# Editing an antibody Fv against a pyridoxamine 5'-phosphate oxidase family protein

A tryptophan in a loop, flanked by prolines and basic residues, is the landmark of this site, which continues across neighbouring strands. The target is a pyridoxamine 5'-phosphate oxidase family protein from a Deltaproteobacteria bacterium.

Target sequence: MPEWSADGMEILEQPECEGFLKRAGVGLLAMAGVAAPVVRPVNFAVHEDYILIRTGEGQILDAACAAEAASFVITDVDRFEHSGWSVVVVGTLMERSSLGDVEDVPLRPWSKADKHHFVGLSIQDISGRRLAAARMP

Starting Fv: VH: EVQLVESGPGLVQPSQSLSITCTVSGFSLDFLIIHWVRQSPGKGLEWLGVIDFDGDTAYNAAFISRLSITKDNSKSQVFFKMNSLQPNDTAVYYCDRGHVLSPSEDYWGQGTLVTVSA VL: DVLMTQSPLSLPVSLGDQASISCRSSQTLLYSNGNNYLEWYLQKPGQSPKLLIYKASNRAYGVPDRFSGSGSGTDFTLKISRVEAEDLGVYYCFQDLHASFTFGGGTKLEIK

The predicted pose of the binder on its target:
């Protein structure tokens, strides 16, 4: 039976969260910042048991080289129906650039001229919620 | 309300350049991915290229030598430029956005007709 | 480029009929992660295209459940279980695994 939060959102079971994650291609990566967390949109794919991101030199790569903790959010929200779902992953960033098979992963079709590095986020915790448009009977 | 509006020249002479501006309202381009697609009677729908939230681009190989996509986040505008137009480039040109928070919800502009005179 | 072949080119139906549209690709759209990188779009007369199905079988948000996508590899099908007037228009498949990305030639769904 699905679990419900106090505000009427369905709590998603882990297999459904994993299904959403596998089918998604963009998400928000949240990392530690100086004054407040920094949130960056990224293209991603699930590869093996981690979230794979292609990136260039910068904050994401630095955080991965330092093995920093990060959170990752995917969502699909209908603004007019006020319904949708979200999935949150918590894990640890790590550099994956030395793995040969990551270059074949279909991380969106854009140019990779400045993005020569691959970063993985382990899936240490995964949770999700759904808000349906129809009210509960 | 979120809108995408293409603004282009309408009529272009052969061998000239085409410039189309896609103006996006309602959201920051920092969270958007913009695709360009054209539609012609002879070739149907053709994907031309994309620019993502970081400004990275990819182009259809048939157009890469003459196509450039750029943007200005502060103006909420994406710029499509294609050189060396010929009559078979006559088409309706669309910009289409994807959004990080609503990836299965797409928004297409209404399209702008570009005619290359014979 | 990956060739996307749709059939039929025109599909006359009566309202309430089931409709079935085929799309075949010249290369596999199935990736090792188990996803098929195939989308379906509907373009109604005078309108821009609208996403219906992504990754072969997943309905975009807000798309009625009478639409279903199936298939894997090189063969894909879009089904409409009970055609309504709002479903009329041209349906396109689209692949986004192999750059350059390509559309099918379209299938016009129209009233008999």
């Amino acid at each position: 039976m699905p679990e419900w939060s106090a505000d009427g959102m369905e709590i998603l079971e882990q297999p459904e969260c994993e299904g959403f994650l596998k089918r998604a291609g963009v998400g928000l990566l949240a990392m530690a910042g100086v004054a407040a967390p920094v949130v960056r949109p990224v293209n991603f794919a699930v590869h093996e048991d981690y979230i794979l991101i292609r990136t260039g030199e910068g904050q994401i790569l630095d955080a991965a080289c330092a093995a920093e903790a990060a959170s990752f959010v995917i969502t699909d929200v209908d603004r007019f129906e006020h319904s949708g779902w979200s999935v949150v992953v918590v894990g640890t960033l790590m550099e994956r650039s030395s793995l040969g098979d990551v270059e074949d992963v279909p991380l969106r079709p854009w140019s990779k001229a400045d993005k020569h590095h691959f970063v993985g986020l382990s899936i240490q915790d995964i949770s999700g919620r759904r808000l349906a448009a129809a009210r509960m009977p | 309300e979120v809108q995408l509006v293409e603004s282009g020249p309408g009529l272009v002479q052969p061998s000239q350049s085409l410039s189309i501006t896609c103006t996006v309202s309602g959201f920051s381009l920092d969270f958007l991915i913009i695709h360009w697609v054209r539609q012609s009677p002879g070739k149907g729908l053709e994907w031309l290229g994309v620019i993502d939230f970081d400004g990275d681009t990819a182009y259809n190989a048939a157009f890469i030598s003459r196509l450039s996509i750029t943007k200005d986040n502060s103006k909420s505008q994406v710029f499509f430029k294609m050189n060396s137009l010929q009559p078979n480039d006559t088409a309706v040109y669309y910009c289409d956005r994807g959004h990080v928070l609503s990836p299965s919800e797409d928004y297409w502009g209404q399209g702008t007709l570009v005619t290359v005179s014979a | 480029d990956v060739l996307m072949t749709q059939s039929p080119l025109s599909l006359p139906v009566s309202l309430g009929d089931q409709a079935s549209i085929s799309c075949r690709s010249s290369q596999t759209l199935l990736y090792s992660n188990g996803n098929n990188y195939l989308e379906w779009y509907l373009q109604k007369p005078g309108q821009s295209p609208k996403l219906l199905i992504y990754k072969a079988s997943n309905r975009a948000y807000g798309v009625p459940d009478r639409f279903s996508g199936s298939g894997s590899g090189t063969d894909f099908t879009l089904k409409i279980s009970r055609v309504e007037a709002e479903d009329l228009g041209v349906y396109y498949c689209f692949q986004d695994l192999h750059a350059s990305f390509t559309f099918g030639g379209g299938t016009k769904l129209e009233i008999k």

Every structure and outcome here is computed, so each verdict reflects a predicted interface and not an experiment. Heavy and light chain residues carry the prefixes H: and L:, target residues have none, and numbering is sequential along each chain. Each candidate is compared with the parent sequence, the best design so far, and only a candidate that ranks better passes on its edits.

## 1. H:I33V + H:S104I

H:Ile33 in CDR-H1 rests against Trp110, and H:Ser104 in CDR-H3 hydrogen-bonds to Asp76. The pair of edits ranks far worse, with no reliable placement on the target. Valine shortens one side chain and isoleucine removes the other's hydroxyl; either could be responsible.

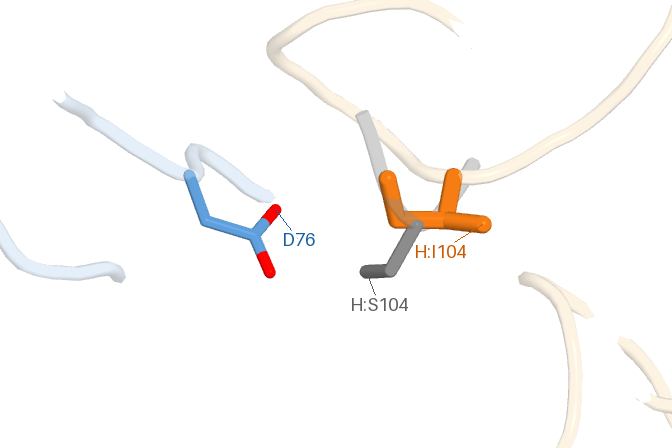
H:S104I beside Asp76, with the old side chain gray, the new one orange and the target blue. Throughout, dashed lines are the polar contacts of just the one model drawn; the text counts only contacts that most of the models share.

## 2. L:F101V

L:Phe101 in CDR-L3 lies against Pro109. Valine leaves the ranking about level. It only grazes the proline, which suggests that this contact contributes little.

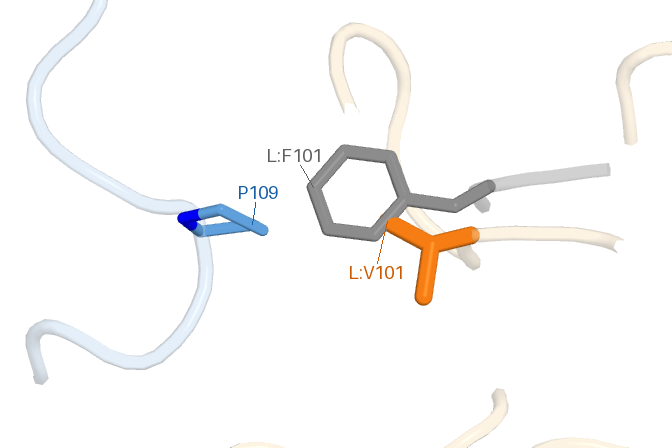
L:F101V beside Pro109.

## 3. H:S102G

The hydroxyl of H:Ser102 in CDR-H3 bonds to the Val77 backbone. Removing it is predicted to impair binding. Glycine makes a main-chain hydrogen bond with Thr75 instead, and H:Asp56 stops packing against Lys115. The lost hydroxyl and a more flexible loop are both plausible costs.

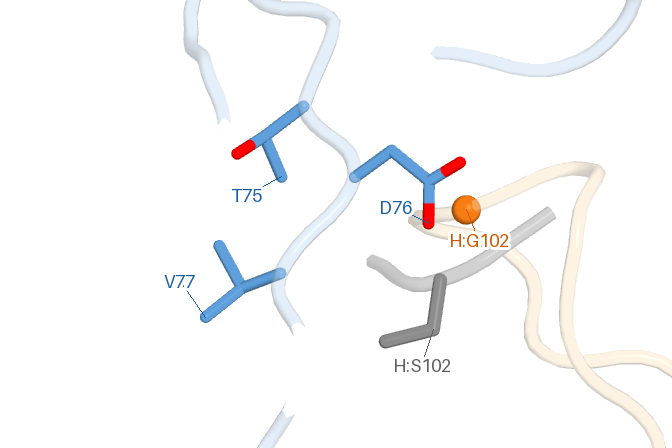
H:S102G with Thr75, Asp76 and Val77.

## 4. L:Y54N

The framework residue L:Tyr54 has no consistent contact with the target. With asparagine the candidate ranks better and becomes the parent sequence. L:Asn54 makes no lasting contact either, but H:Leu101 gains a backbone hydrogen bond to Thr75, so the effect may pass indirectly through CDR-H3.

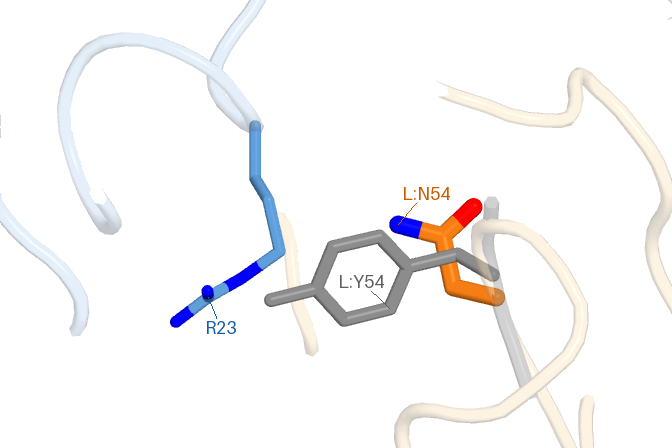
L:Y54N with Arg23.

## 5. L:H98Q + L:F101V

In CDR-L3, L:His98 has no regular target partner, while L:Phe101 now leans on Trp110. Together the edits are predicted to improve binding, and both are kept.

L:Gln98 remains unengaged and L:Val101 still meets Trp110, which also gains H:His35, H:Trp47 and H:Val50 as neighbours. H:Asp54 and H:Asp56 lose their salt bridges to Lys115. The smaller side chain may let the indole settle between the two domains, but valine alone is neutral in candidate 2, and this pair cannot apportion the credit.

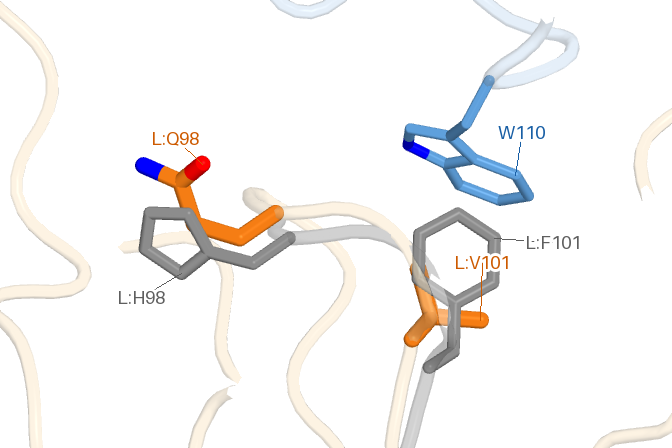
L:H98Q + L:F101V with Trp110.

## 6. L:Y61T

L:Tyr61 in CDR-L2 lies along Asp76, Val77 and Asp78 and hydrogen-bonds to the Asp76 backbone. Predicted binding hardly changes. Threonine reaches only Asp78, and CDR-H3 loses backbone bonds to Thr75 and Asp76 while gaining packing at Thr75. Despite its reach, the tyrosine appears dispensable.

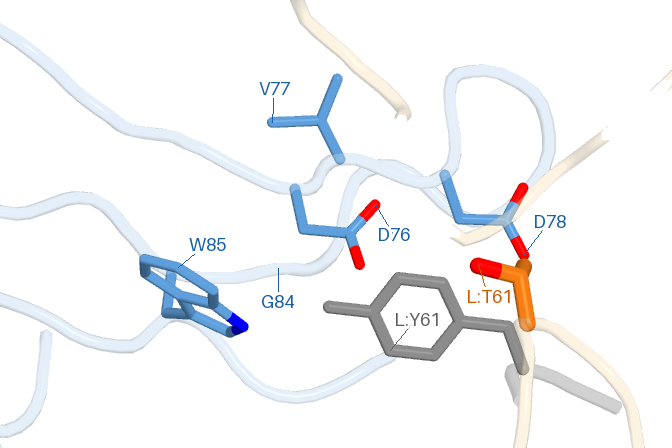
L:Y61T with Asp76, Val77 and Asp78.

## 7. H:D56H

H:Asp56 in CDR-H2 sits against Pro109. The histidine candidate ranks alongside the parent sequence. Its ring meets His116 instead, while the bond from H:Asp52 to Asn43 disappears and H:Leu101 rearranges its contacts. Gains and losses may roughly cancel.

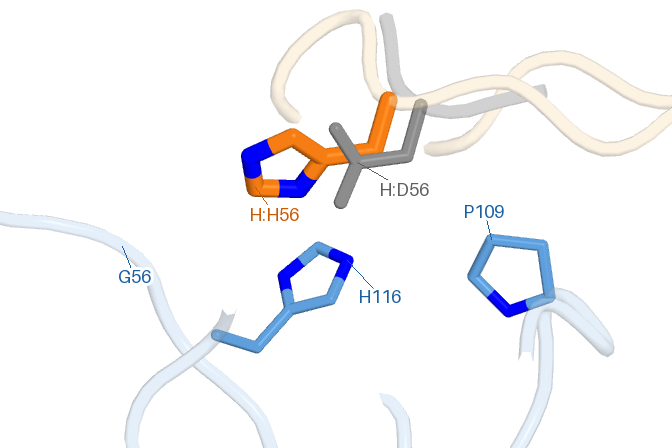
H:D56H with Pro109 and His116.

## 8. H:S102T

This edit adds a methyl group to H:Ser102, the hydrogen-bond partner of the Val77 backbone. The ranking holds steady. Threonine trades that bond for packing against Val77, so a small side chain seems able to serve here without it.

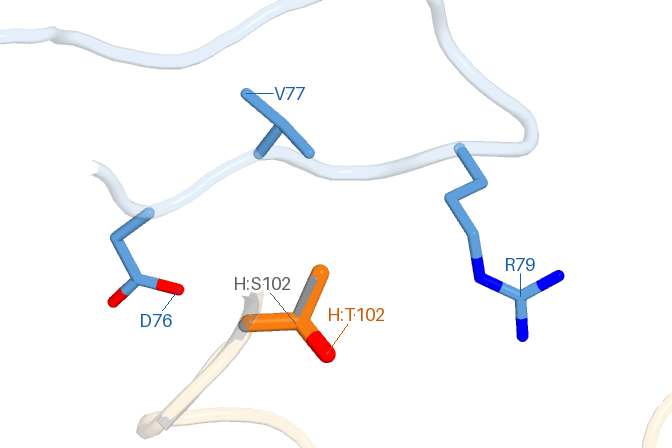
H:S102T with Asp76, Val77 and Arg79.

## 9. H:F53I

H:Phe53 in CDR-H2 covers the strand residues Val26, Pro41, Val42 and Asn43. Isoleucine is predicted to impair binding severely, and no dependable complex emerges. Hydrophobicity alone is apparently insufficient: a branched chain probably cannot cover this patch as a flat ring does.

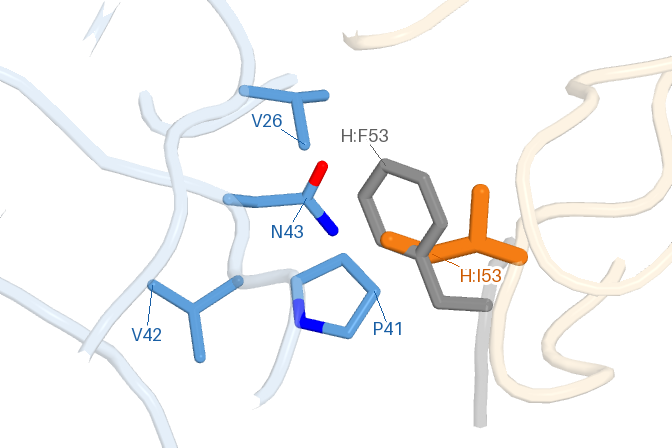
H:F53I with Val26, Pro41, Val42 and Asn43.

## 10. H:S104D

H:Ser104 holds Asp76 through side-chain and backbone hydrogen bonds. With aspartate the design ranks far worse, and its docking is too uncertain to read contacts from. The likely trouble is a carboxylate facing another carboxylate where a hydroxyl could donate a hydrogen bond.

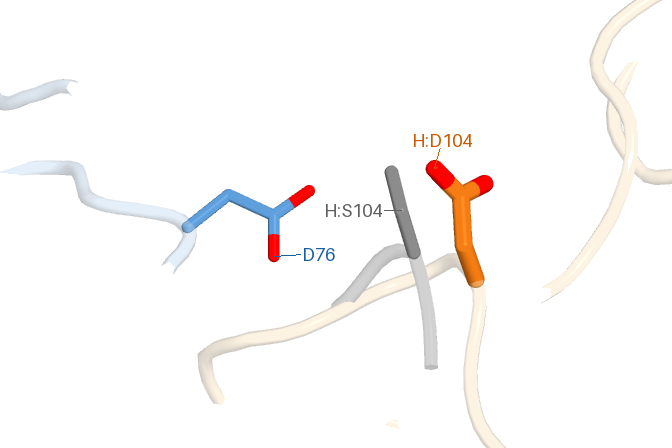
H:S104D beside Asp76.

## 11. H:G98V

H:Gly98, near the start of CDR-H3, makes no persistent target contact. Valine ranks better and joins the parent sequence.

It too stays off the target, but H:Asp54 and H:Asp56 recover their salt bridges to Lys115. Meanwhile H:Val100 leaves Gly27 and Leu28, and H:Ala58 leaves Ser111. A branched residue may stiffen the base of the loop, though the contacts do not establish this.

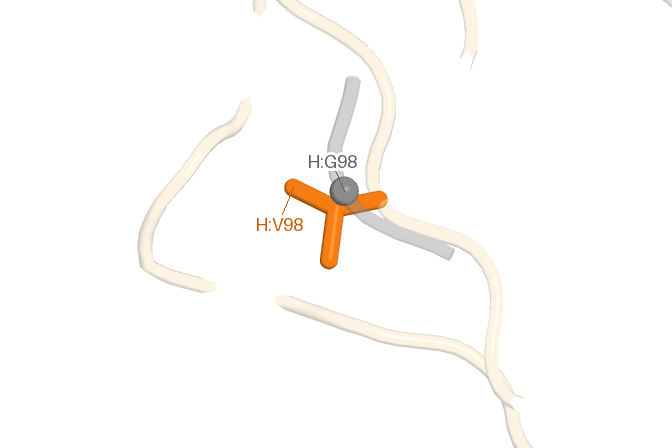
H:G98V, with no target residue near enough to draw.

## 12. H:S102D + H:P103Y

H:Ser102 bonds to the Val77 backbone, and H:Pro103 fits against Val26 and Asp76. Replacing both ranks worse. Yet H:Asp102 forms a salt bridge with Arg79, and H:Tyr103 spreads over Ala24, Val26, Asp76 and Trp85. Elsewhere, H:Phe31 loses Leu28 and H:Leu101 its bond to Thr75. A disturbed loop shape may outweigh the additions, although neither edit can be blamed alone.

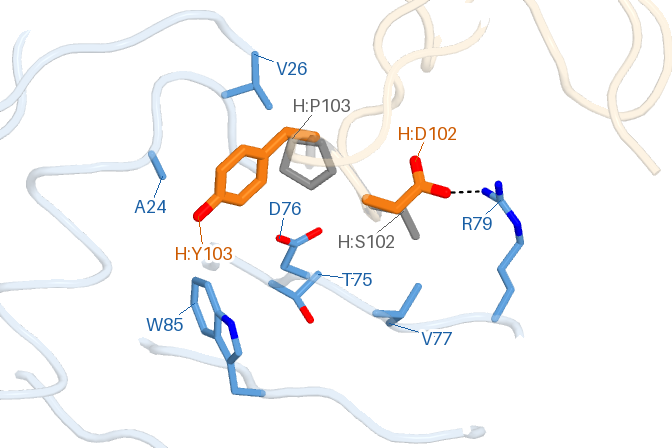
H:S102D + H:P103Y with Val26, Asp76, Val77, Arg79 and Trp85.

## 13. L:V101F

This edit restores the original ring at L:Val101, which touches Trp110. The reversion is predicted to impair binding. Phenylalanine also touches Trp110, and H:Thr57 gains a main-chain bond with Ser111, but contacts to Pro109, Thr75 and Arg23 are lost elsewhere. Valine is thus preferred in this background, unlike in the starting one, perhaps because extra bulk now shifts the fit.

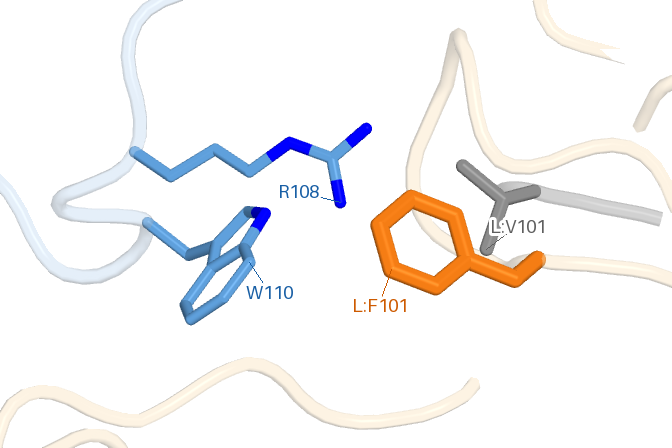
L:V101F with Arg108 and Trp110.

## 14. L:K55Y

L:Lys55 in CDR-L2 lies against Arg23 and hydrogen-bonds to its backbone. Tyrosine makes no appreciable difference to the ranking. Its contact with Arg23 and Ala24 may compensate for the missing bond.

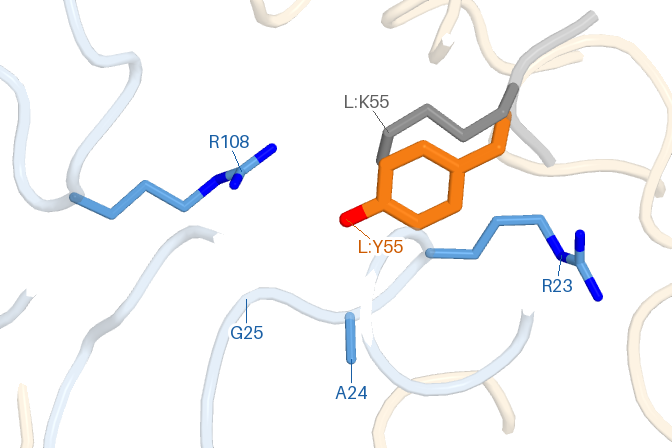
L:K55Y with Arg23 and Ala24.

## 15. L:D96V

L:Asp96 in CDR-L3 forms a salt bridge with Arg108 and meets Trp110 through packing and a backbone hydrogen bond. This candidate ranks worse. Valine merely rests against Arg108, the links to Trp110 go, and H:Asp52 and H:Phe53 release Asn43. Losing the charge pair probably costs more than new heavy-chain contacts return.

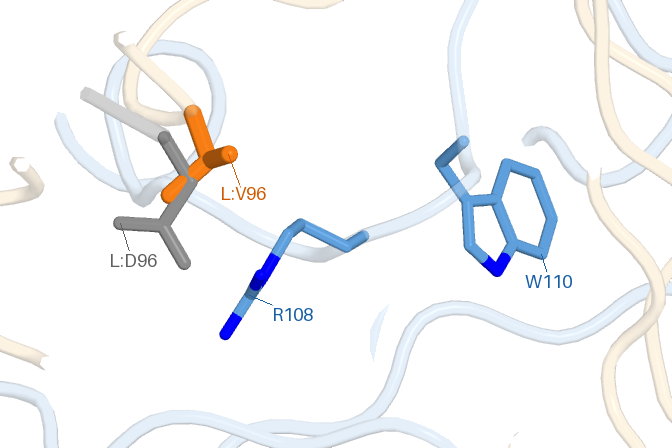
L:D96V with Arg108 and Trp110.

## 16. H:F53Y

Here a hydroxyl is added to H:Phe53, the ring over Val26, Pro41, Val42 and Asn43. Predicted binding falls sharply. Tyrosine gains hydrogen bonds to Asn43 but gives up Val26, and other residues lose contacts with Pro41, Pro109 and Trp110. Accommodating the hydroxyl may displace the ring and its neighbours.

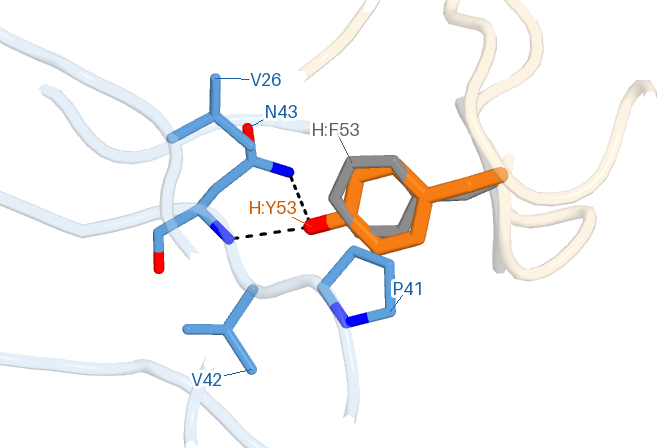
H:F53Y with Val26, Pro41, Val42 and Asn43.

## 17. H:T57L

H:Thr57 in CDR-H2 makes a backbone hydrogen bond to Ser111. Leucine ranks about the same. The bond survives, presumably because it does not depend on the side chain, although H:Ala58 slips off Pro109.

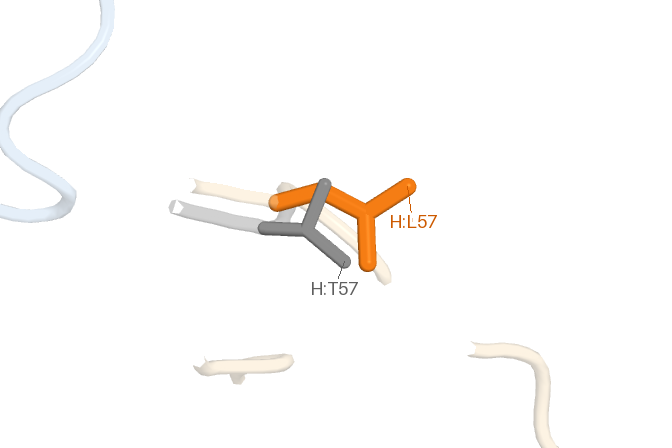
H:T57L, with no target residue near enough to draw.

## The final design

The best design is candidate 11, carrying H:G98V + L:Y54N + L:H98Q + L:F101V. It ranks far better than the start, and its interface is predicted with confidence.

Final Fv: VH: EVQLVESGPGLVQPSQSLSITCTVSGFSLDFLIIHWVRQSPGKGLEWLGVIDFDGDTAYNAAFISRLSITKDNSKSQVFFKMNSLQPNDTAVYYCDRVHVLSPSEDYWGQGTLVTVSA VL: DVLMTQSPLSLPVSLGDQASISCRSSQTLLYSNGNNYLEWYLQKPGQSPKLLINKASNRAYGVPDRFSGSGSGTDFTLKISRVEAEDLGVYYCFQDLQASVTFGGGTKLEIK

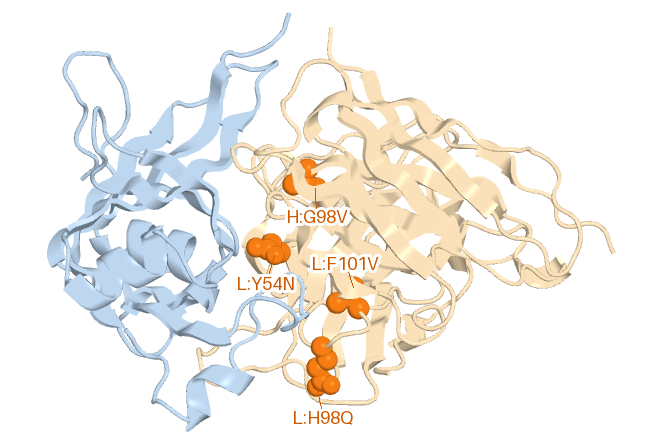
The final complex, with the target pale blue, the binder pale orange and the changed side chains as orange spheres.

## What this target wants

Along the strands, the predictions favor phenylalanine at H:53, over Val26 and Pro41 to Asn43, and serine's hydroxyl at H:104, facing Asp76. They favor keeping H:Leu101 and H:Pro103 against the Thr75 to Val77 stretch, with serine or threonine between them.

At the target's loop, they favor an acid at L:96 for Arg108 and a nonpolar cradle for Trp110, built from H:Trp47, H:Val50, H:Ala58 and, in the final background, a compact valine at L:101. H:Asp54 complements Arg40 and Lys115, although the Lys115 bridges come and go among improved designs. Positions without direct contact also matter, as L:Asn54 and H:Val98 show, while L:55, L:61, H:56 and H:57 tolerate the replacements tried.

The predictions argue against branching or a ring hydroxyl at H:53, an acid at H:104, glycine at H:102 and valine at L:96. They also caution against chasing extra contacts at the expense of the existing fit.